# Nanobody side chains at the surface of LCA_0622

The target is UPF0342 protein LCA_0622 from Latilactobacillus sakei subsp. sakei.

Target sequence: MTVNIYDDANQMATNLQTLPQFLGLQNAFAALKKDDIAFTMFKKFQTQQMTLQQKQMQGEELTDDEIQEIQELAQKIGDIDAIKNLMEQERQLSQLMDELNQIISKPIADIYQG

Starting nanobody, numbered sequentially along the chain: QVQLVESGGALVQPGGSLRLSCAASGFIFGYTVDRWYRQAPGKEREWVAGIDSLDNRTSYEDSVEGRFTISRDDARNTVYLQMNSLKPEDTAVYYCTKVEYLLGGLGDNEYWGQGTQVTVSS

This is the structural model for those sequences.
């Protein structure tokens, strides 16, 4: 029997879409998109987060104004239920992805240990 | 760039106590899960304790539960590991880690400190 690893990966992707973690994120994002005000604030925060992270990654210091501005925006979005639920669902799915990666990576790590 | 610096490692007698600190520098945008790991000579790194910044839920490896306490001080951007009733088998280099979950993506950032040595010996 010839193993095709890409068939296994595609099957895993299909199965992933049936899991509570995937459906939870899907539902959370759909709910966020229906709230025009919340979605606009989410997109603004996401863009600013990416811009400042790139600046920090390039070794630049963030200014006090930049830090204050993103902190004020984070405070505003942090009270929005749709965004709080999205954050929790992102965490749960990220934890699942970490667990899957550990399972896949274990045989590779074992090569180096002996 | 975010950096984690551990401190508080020392030589201590069995039954003694230490408090490790993990100070973070740089700006962290997301919610975090903070963990302590340890690695004894010749052994694989093992998880010790964790704390979730969203609800402050803590968890511990079985051999340290009841003896170690993880906590956070957000004002100082620092995570602590209070270690009580120390045993020789707790001897290891202790590492703190911080996993940052960014809003709107599954790409998390993982940061590690360089470690602090804890030695429990009579």
């Amino acid at each position: 029997m010839t193993v095709n690893i890409y068939d296994d990966a595609n099957q895993m992707a299909t199965n992933l879409q049936t899991l509570p973690q995937f459906l939870g994120l899907q539902n959370a994002f759909a709910a966020l998109k229906k709230d025009d005000i919340a979605f606009t604030m989410f997109k603004k925060f996401q863009t600013q987060q990416m811009t400042l992270q790139q600046k920090q990654m390039q070794g630049e210091e963030l200014t006090d104004d930049e830090i204050q501005e993103i902190q004020e925006l984070a405070q505003k979005i942090g009270d929005i239920d749709a965004i709080k639920n999205l954050m929790e669902q992102e965490r749960q799915l990220s934890q699942l992805m970490d667990e899957l990666n550990q399972i896949i990576s274990k045989p590779i790590a074992d090569i180096y240990q002996g | 760039q975010v950096q984690l610096v551990e401190s508080g490692g020392a030589l201590v007698q069995p039954g003694g106590s230490l408090r490790l600190s993990c100070a973070a520098s740089g700006f962290i945008f997301g919610y975090t899960v903070d963990r302590w790991y340890r690695q004894a000579p010749g052994k694989e790194r093992e998880w010790v304790a964790g704390i979730d910044s969203l609800d402050n839920r803590t968890s511990y490896e079985d051999s340290v539960e009841g003896r170690f306490t993880i906590s956070r001080d957000d004002a100082r951007n620092t995570v602590y590991l209070q270690m009580n009733s120390l045993k020789p088998e707790d001897t290891a280099v202790y590492y703190c880690t911080k996993v940052e979950y960014l809003l709107g993506g599954l790409g998390d950032n993982e940061y590690w400190g360089q470690g602090t040595q804890v030695t429990v010996s009579s």

All structures and outcomes here are computed predictions about the interface, not measurements.

## The CDR1 and CDR3 loops

The starting binder has no reliable pose, so the contacts of its CDR1 residue F29 are unknown. Assume F29Y is introduced: is binding predicted to drop?

No, it is predicted to stay equally poor. The added hydroxyl leaves the pose unresolved, and the start remains the reference, the best design so far.

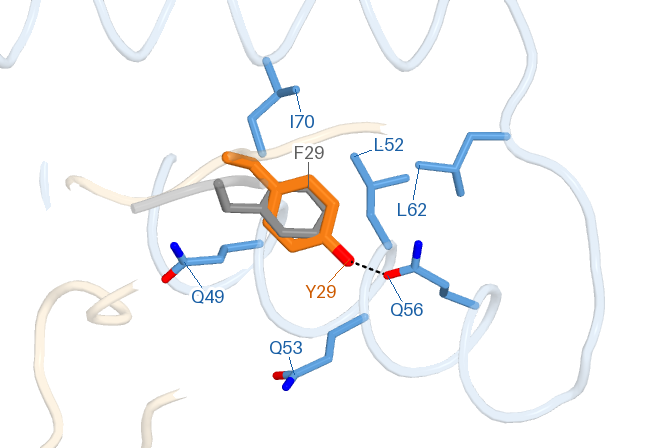
F29Y near target Q49, Q53 and I70, with the old side chain gray, the new one orange and target residues blue. These views use one predicted model apiece and draw its polar contacts as dashes; the text counts only contacts that most of the models share.

Now pair that replacement with one at the binder's L106 in CDR3, whose partners are also unknown. Is F29Y/L106I bad news for predicted binding?

No, it is mildly good news, and this design becomes the reference. Since F29Y alone changes nothing, the branched isoleucine may be responsible, but there is still no trustworthy pose to explain why.

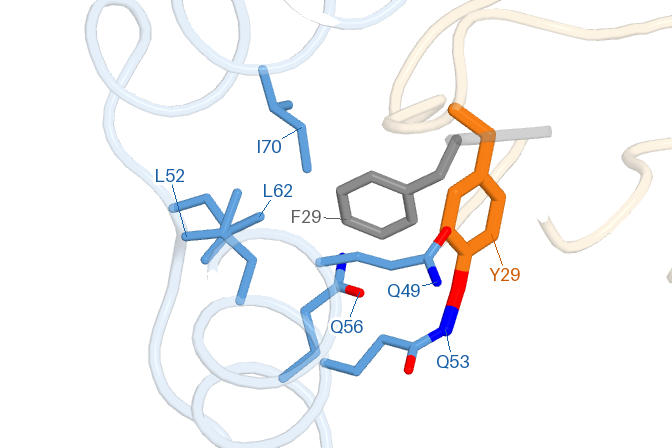
The F29Y part of F29Y/L106I, near target Q49, Q53 and I70.

G105T/D108K gives a CDR3 glycine a side chain and reverses a nearby charge, both at positions without known contacts. Which is predicted to bind more tightly, this design or the reference?

This design, which takes over as the reference. A pose emerges in which the binder's T105 backbone hydrogen-bonds to target E90 and its K108 forms a salt bridge with target D98. Lysine plausibly replaces repulsion between two acids with attraction, while threonine may stiffen the loop. Their contributions cannot be separated.

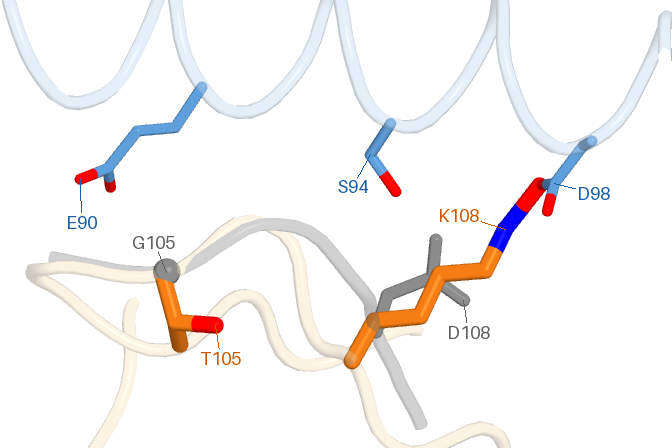
G105T/D108K with target E90, S94 and D98.

The binder's F27 rests against target L62, I67 and I70, while its K108 pairs with target D98. What does F27L/K108R do to complex formation?

It is predicted to disfavor it slightly, so the reference stands. Arginine keeps the salt bridge, but leucine no longer reaches target I70. Binder Y29 and Y101 also lose their packing against target Q53 and R91, respectively. Thinner packing may explain the dip, though neither replacement is isolated.

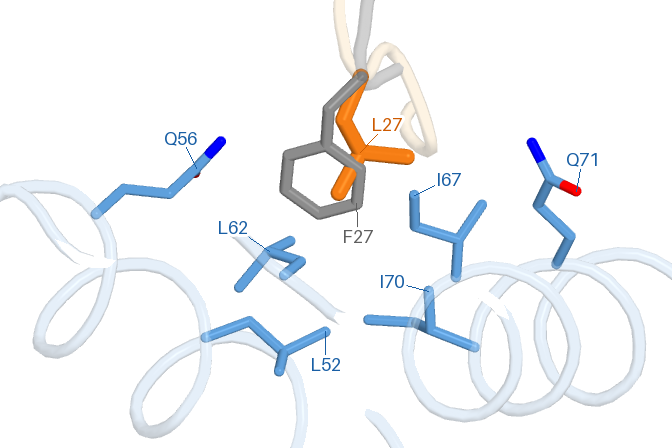
F27L beside target L62, I67 and I70.

## Around the target's E90 and R91

The binder's G104 hydrogen-bonds through its backbone to target E90. Suppose G104N is made: is binding predicted to drop?

Yes, and the reference is kept. The complex loses its reliable pose altogether. Glycine fits tight spaces and allows unusual backbone angles, and CDR3 may need either property here.

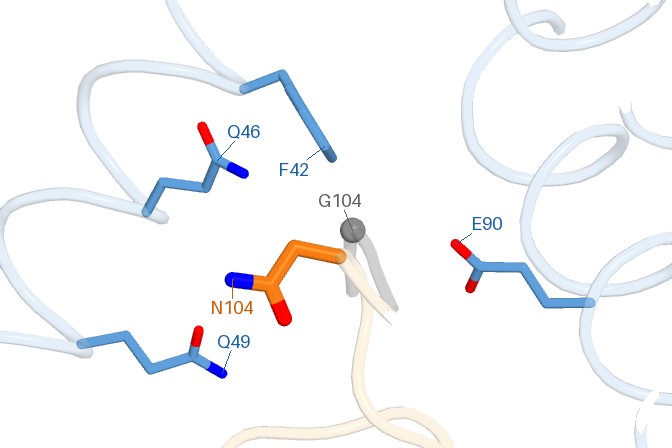
G104N among target F42, Q46, Q49 and E90.

In CDR2, binder R57 forms a salt bridge with target E88 but lies near the like-charged target R91. Binder I106 nestles against target E90, L93 and S94. Is R57S/I106L bad news for predicted binding?

It is neither good nor bad, and is not carried forward. Serine makes no lasting contact, so losing an attraction may offset losing a repulsion. Leucine keeps a backbone hydrogen bond to target S94 but stops packing against it. Elsewhere, binder T105 loses its bond to target E90, and binder L54 reaches target G78.

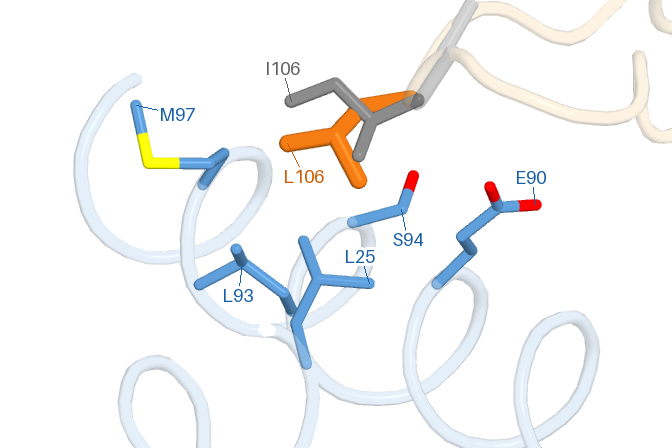
I106L with target E90, L93 and S94.

Y29F/L102G trims two binder residues: Y29, which touches target Q49, Q53 and I70, and L102, which leans on target Q49. Does this design or the reference bind more tightly in the prediction?

Neither; they look equivalent, so the reference stays. Phenylalanine trades target I70 for L52, Q56 and L62, while glycine only grazes target Q49 and E90. Either the leucine side chain matters little or the two replacements compensate.

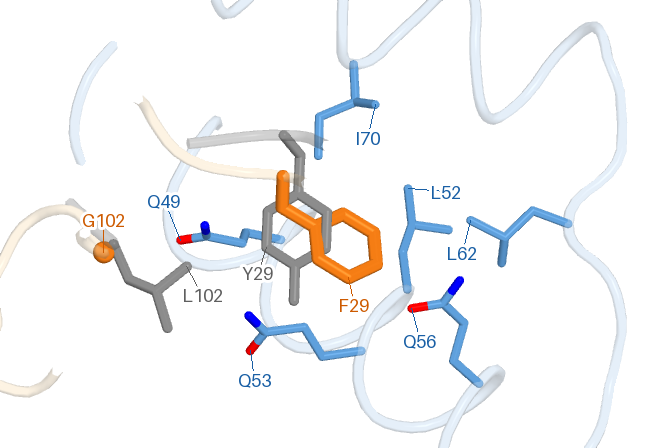
Y29F/L102G near target Q49, L52, Q53 and L62.

Y29F/Y31N removes the same hydroxyl and also replaces binder Y31, which lies against target M87 and R91 and hydrogen-bonds to the M87 backbone. How does complex formation respond?

It is predicted to be strongly favored, making this the new reference. Binder N31 hydrogen-bonds to target R91, and F29 touches target Q49 and I70. Binder F27 and L54 gain packing against target Q56 and R91, respectively. A small polar residue may let the loops settle around that arginine, though Y31N is never tested alone.

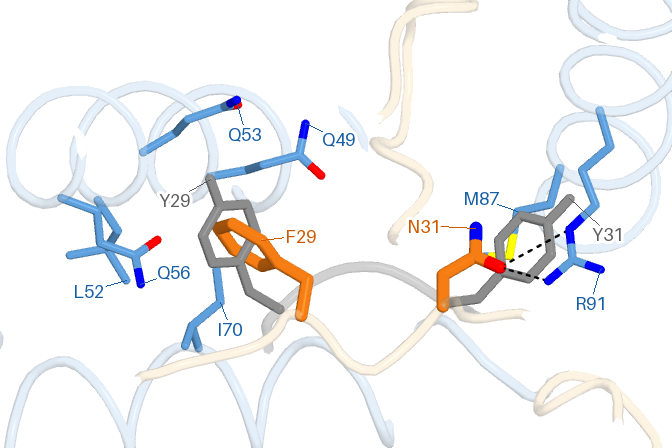
Y29F/Y31N with target Q49, I70, M87 and R91.

Binder N31 and the backbone of its neighbor T32 both hydrogen-bond to target R91. If N31W/T32Y is introduced, is binding predicted to drop?

Yes, it is, and the design is set aside. Tryptophan covers target M87, E88 and R91, but tyrosine finds no stable partner, and both hydrogen bonds disappear. Binder F27 also loses hold of target Q56 and L62. Aromatic bulk seems a poor substitute for these polar contacts.

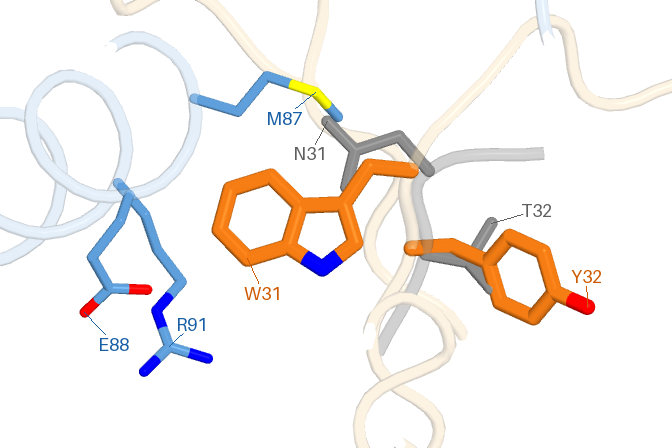
N31W/T32Y beside target M87, E88 and R91.

## The target's hydrophobic patch and nearby glutamines

Binder F27 now contacts target Q56, L62, I67 and I70, while binder L102 touches target Q49 and Q53. Does making both polar, with F27E/L102N, spell trouble for predicted binding?

No, nor does it help, and the reference holds. Glutamate keeps a backbone hydrogen bond to target Q56 and touches target L62 and I67. Asparagine hydrogen-bonds to target Q49 and Q53, as amides readily do with each other. These bonds and wider packing by binder F29 may balance the losses, which include binder G104's bond to target Q46.

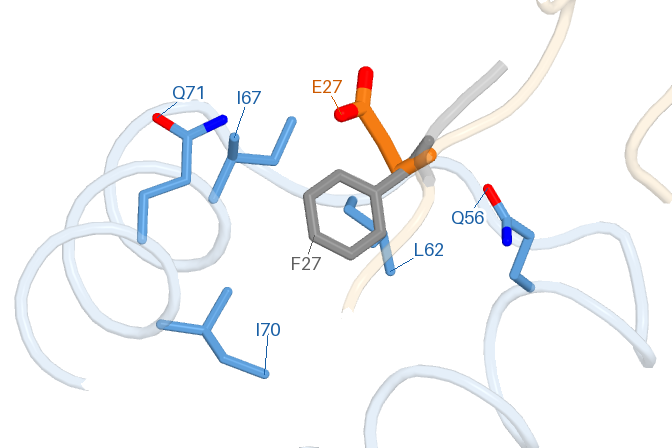
F27E near target Q56, L62, I67 and I70.

F27L/L102E alters the same two residues, starting from the same contacts. Which is expected to bind more tightly, this design or the reference?

They come out about even, leaving the reference in place. Leucine meets target I70 and Q71, while glutamate merely brushes target E90. CDR3 loses hydrogen bonds to target Q46, Q49 and S94, and binder F29 gains target F45 and Q53. The contacts do not fully explain why so little changes.

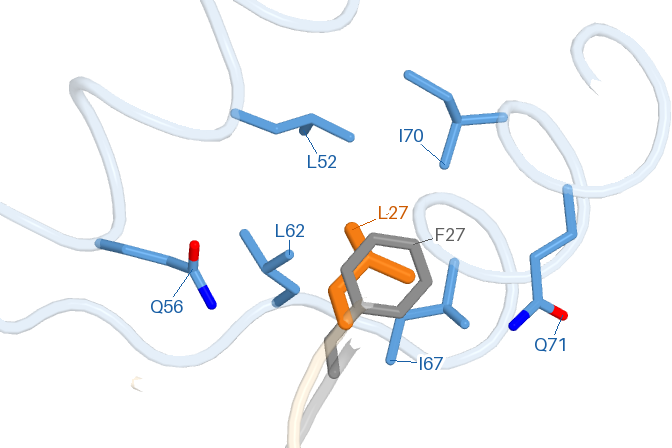
F27L with target L62, I67, I70 and Q71.

## CDR2 and CDR3 along target residues 87 to 94

Binder D55, in CDR2, has no consistent contact with the target. What effect should D55R have on complex formation?

It is predicted to favor it slightly, and the replacement joins the reference. Arginine's long, positive side chain forms a salt bridge with target E88. It also approaches target R91, and that repulsion may limit the gain.

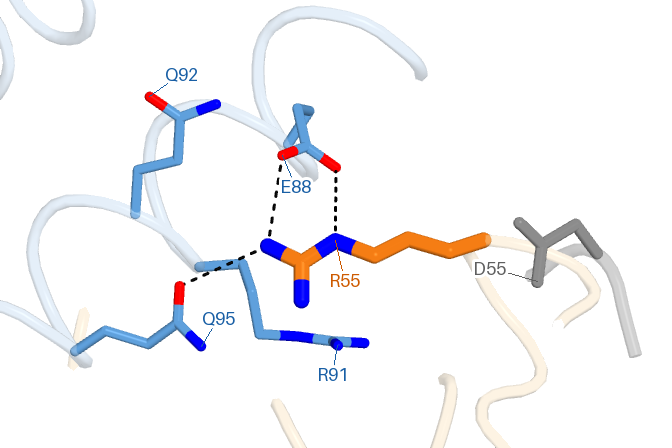
D55R near target E88 and R91, with the old binder laid onto the new pose.

Binder L102 touches target Q49, while binder I106 sits against target E90, L93 and S94, with a backbone hydrogen bond to the last. Assume L102G/I106L is made: is binding predicted to fall?

No, it is predicted to stay level, and the reference is unchanged. Glycine hardly reaches the target, and leucine retains only target E90 and L93. Binder F27 loses contacts as Q1 and F29 gain some, suggesting that the interface adjusts to absorb the pair.

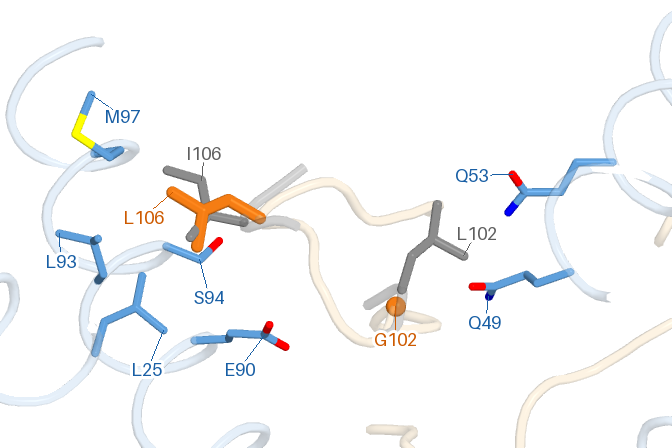
L102G/I106L with target Q49, E90, L93 and S94.

Target R91 is held by a hydrogen bond from binder N31 and a salt bridge from binder D52. Is N31H/D52Y bad news for predicted binding?

Yes, it is, so the reference stays. Histidine rests on target M87, while tyrosine lies against target R91 and hydrogen-bonds to target E88. Both original links to R91 vanish, as does binder R55's salt bridge. The rings probably disrupt this polar network, though neither can be blamed alone.

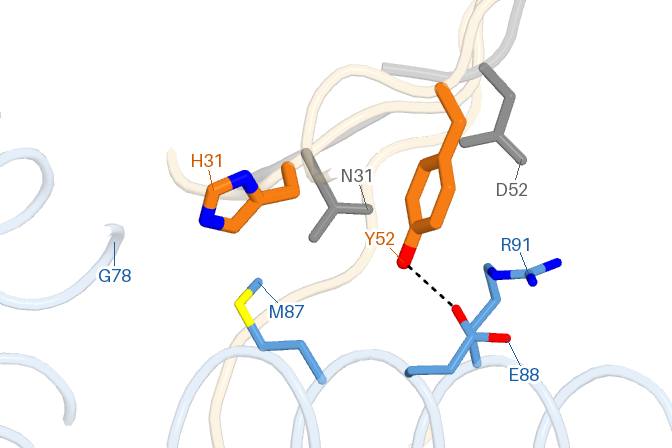
N31H/D52Y beside target M87, E88 and R91.

## The whole interface

The best design carries Y31N/D55R/G105T/L106I/D108K. It is predicted to bind far better than the start, with moderate confidence in the modelled interface.

Its sequence: QVQLVESGGALVQPGGSLRLSCAASGFIFGNTVDRWYRQAPGKEREWVAGIDSLRNRTSYEDSVEGRFTISRDDARNTVYLQMNSLKPEDTAVYYCTKVEYLLGTIGKNEYWGQGTQVTVSS

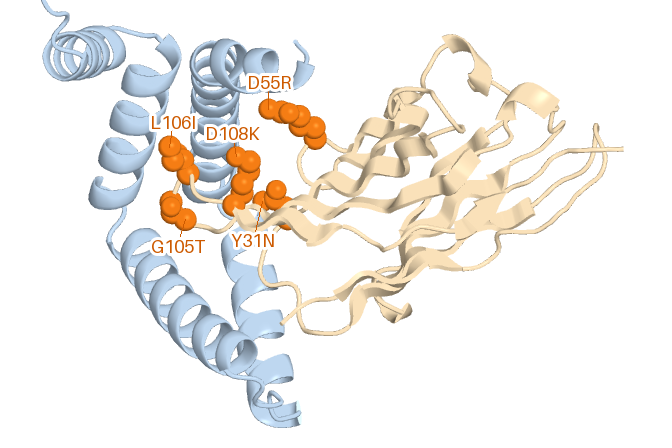
The final complex, with the target pale blue, the binder pale orange and side chains that differ from the start as orange spheres.

The predictions favor compact polar partners for target R91, supplied by binder N31 and D52, and positive side chains at binder positions 55 and 108, facing target E88 and D98. In CDR3, they favor a glycine at 104, within a stretch whose backbone hydrogen-bonds to target Q46, Q49, E90 and S94.

Hydrophobic side chains provide much of the packing. Binder F27 and F29 cover the patch around target L62 and I70, and binder I106 meets target L93. Binder L103, never varied, contacts target F42, F45, I83 and M87. Binder positions 27, 102 and 106 look fairly tolerant, at least in paired replacements. The predictions argue against replacing the binder's G104 with asparagine, or trading the polar contacts around target R91 for bulky rings.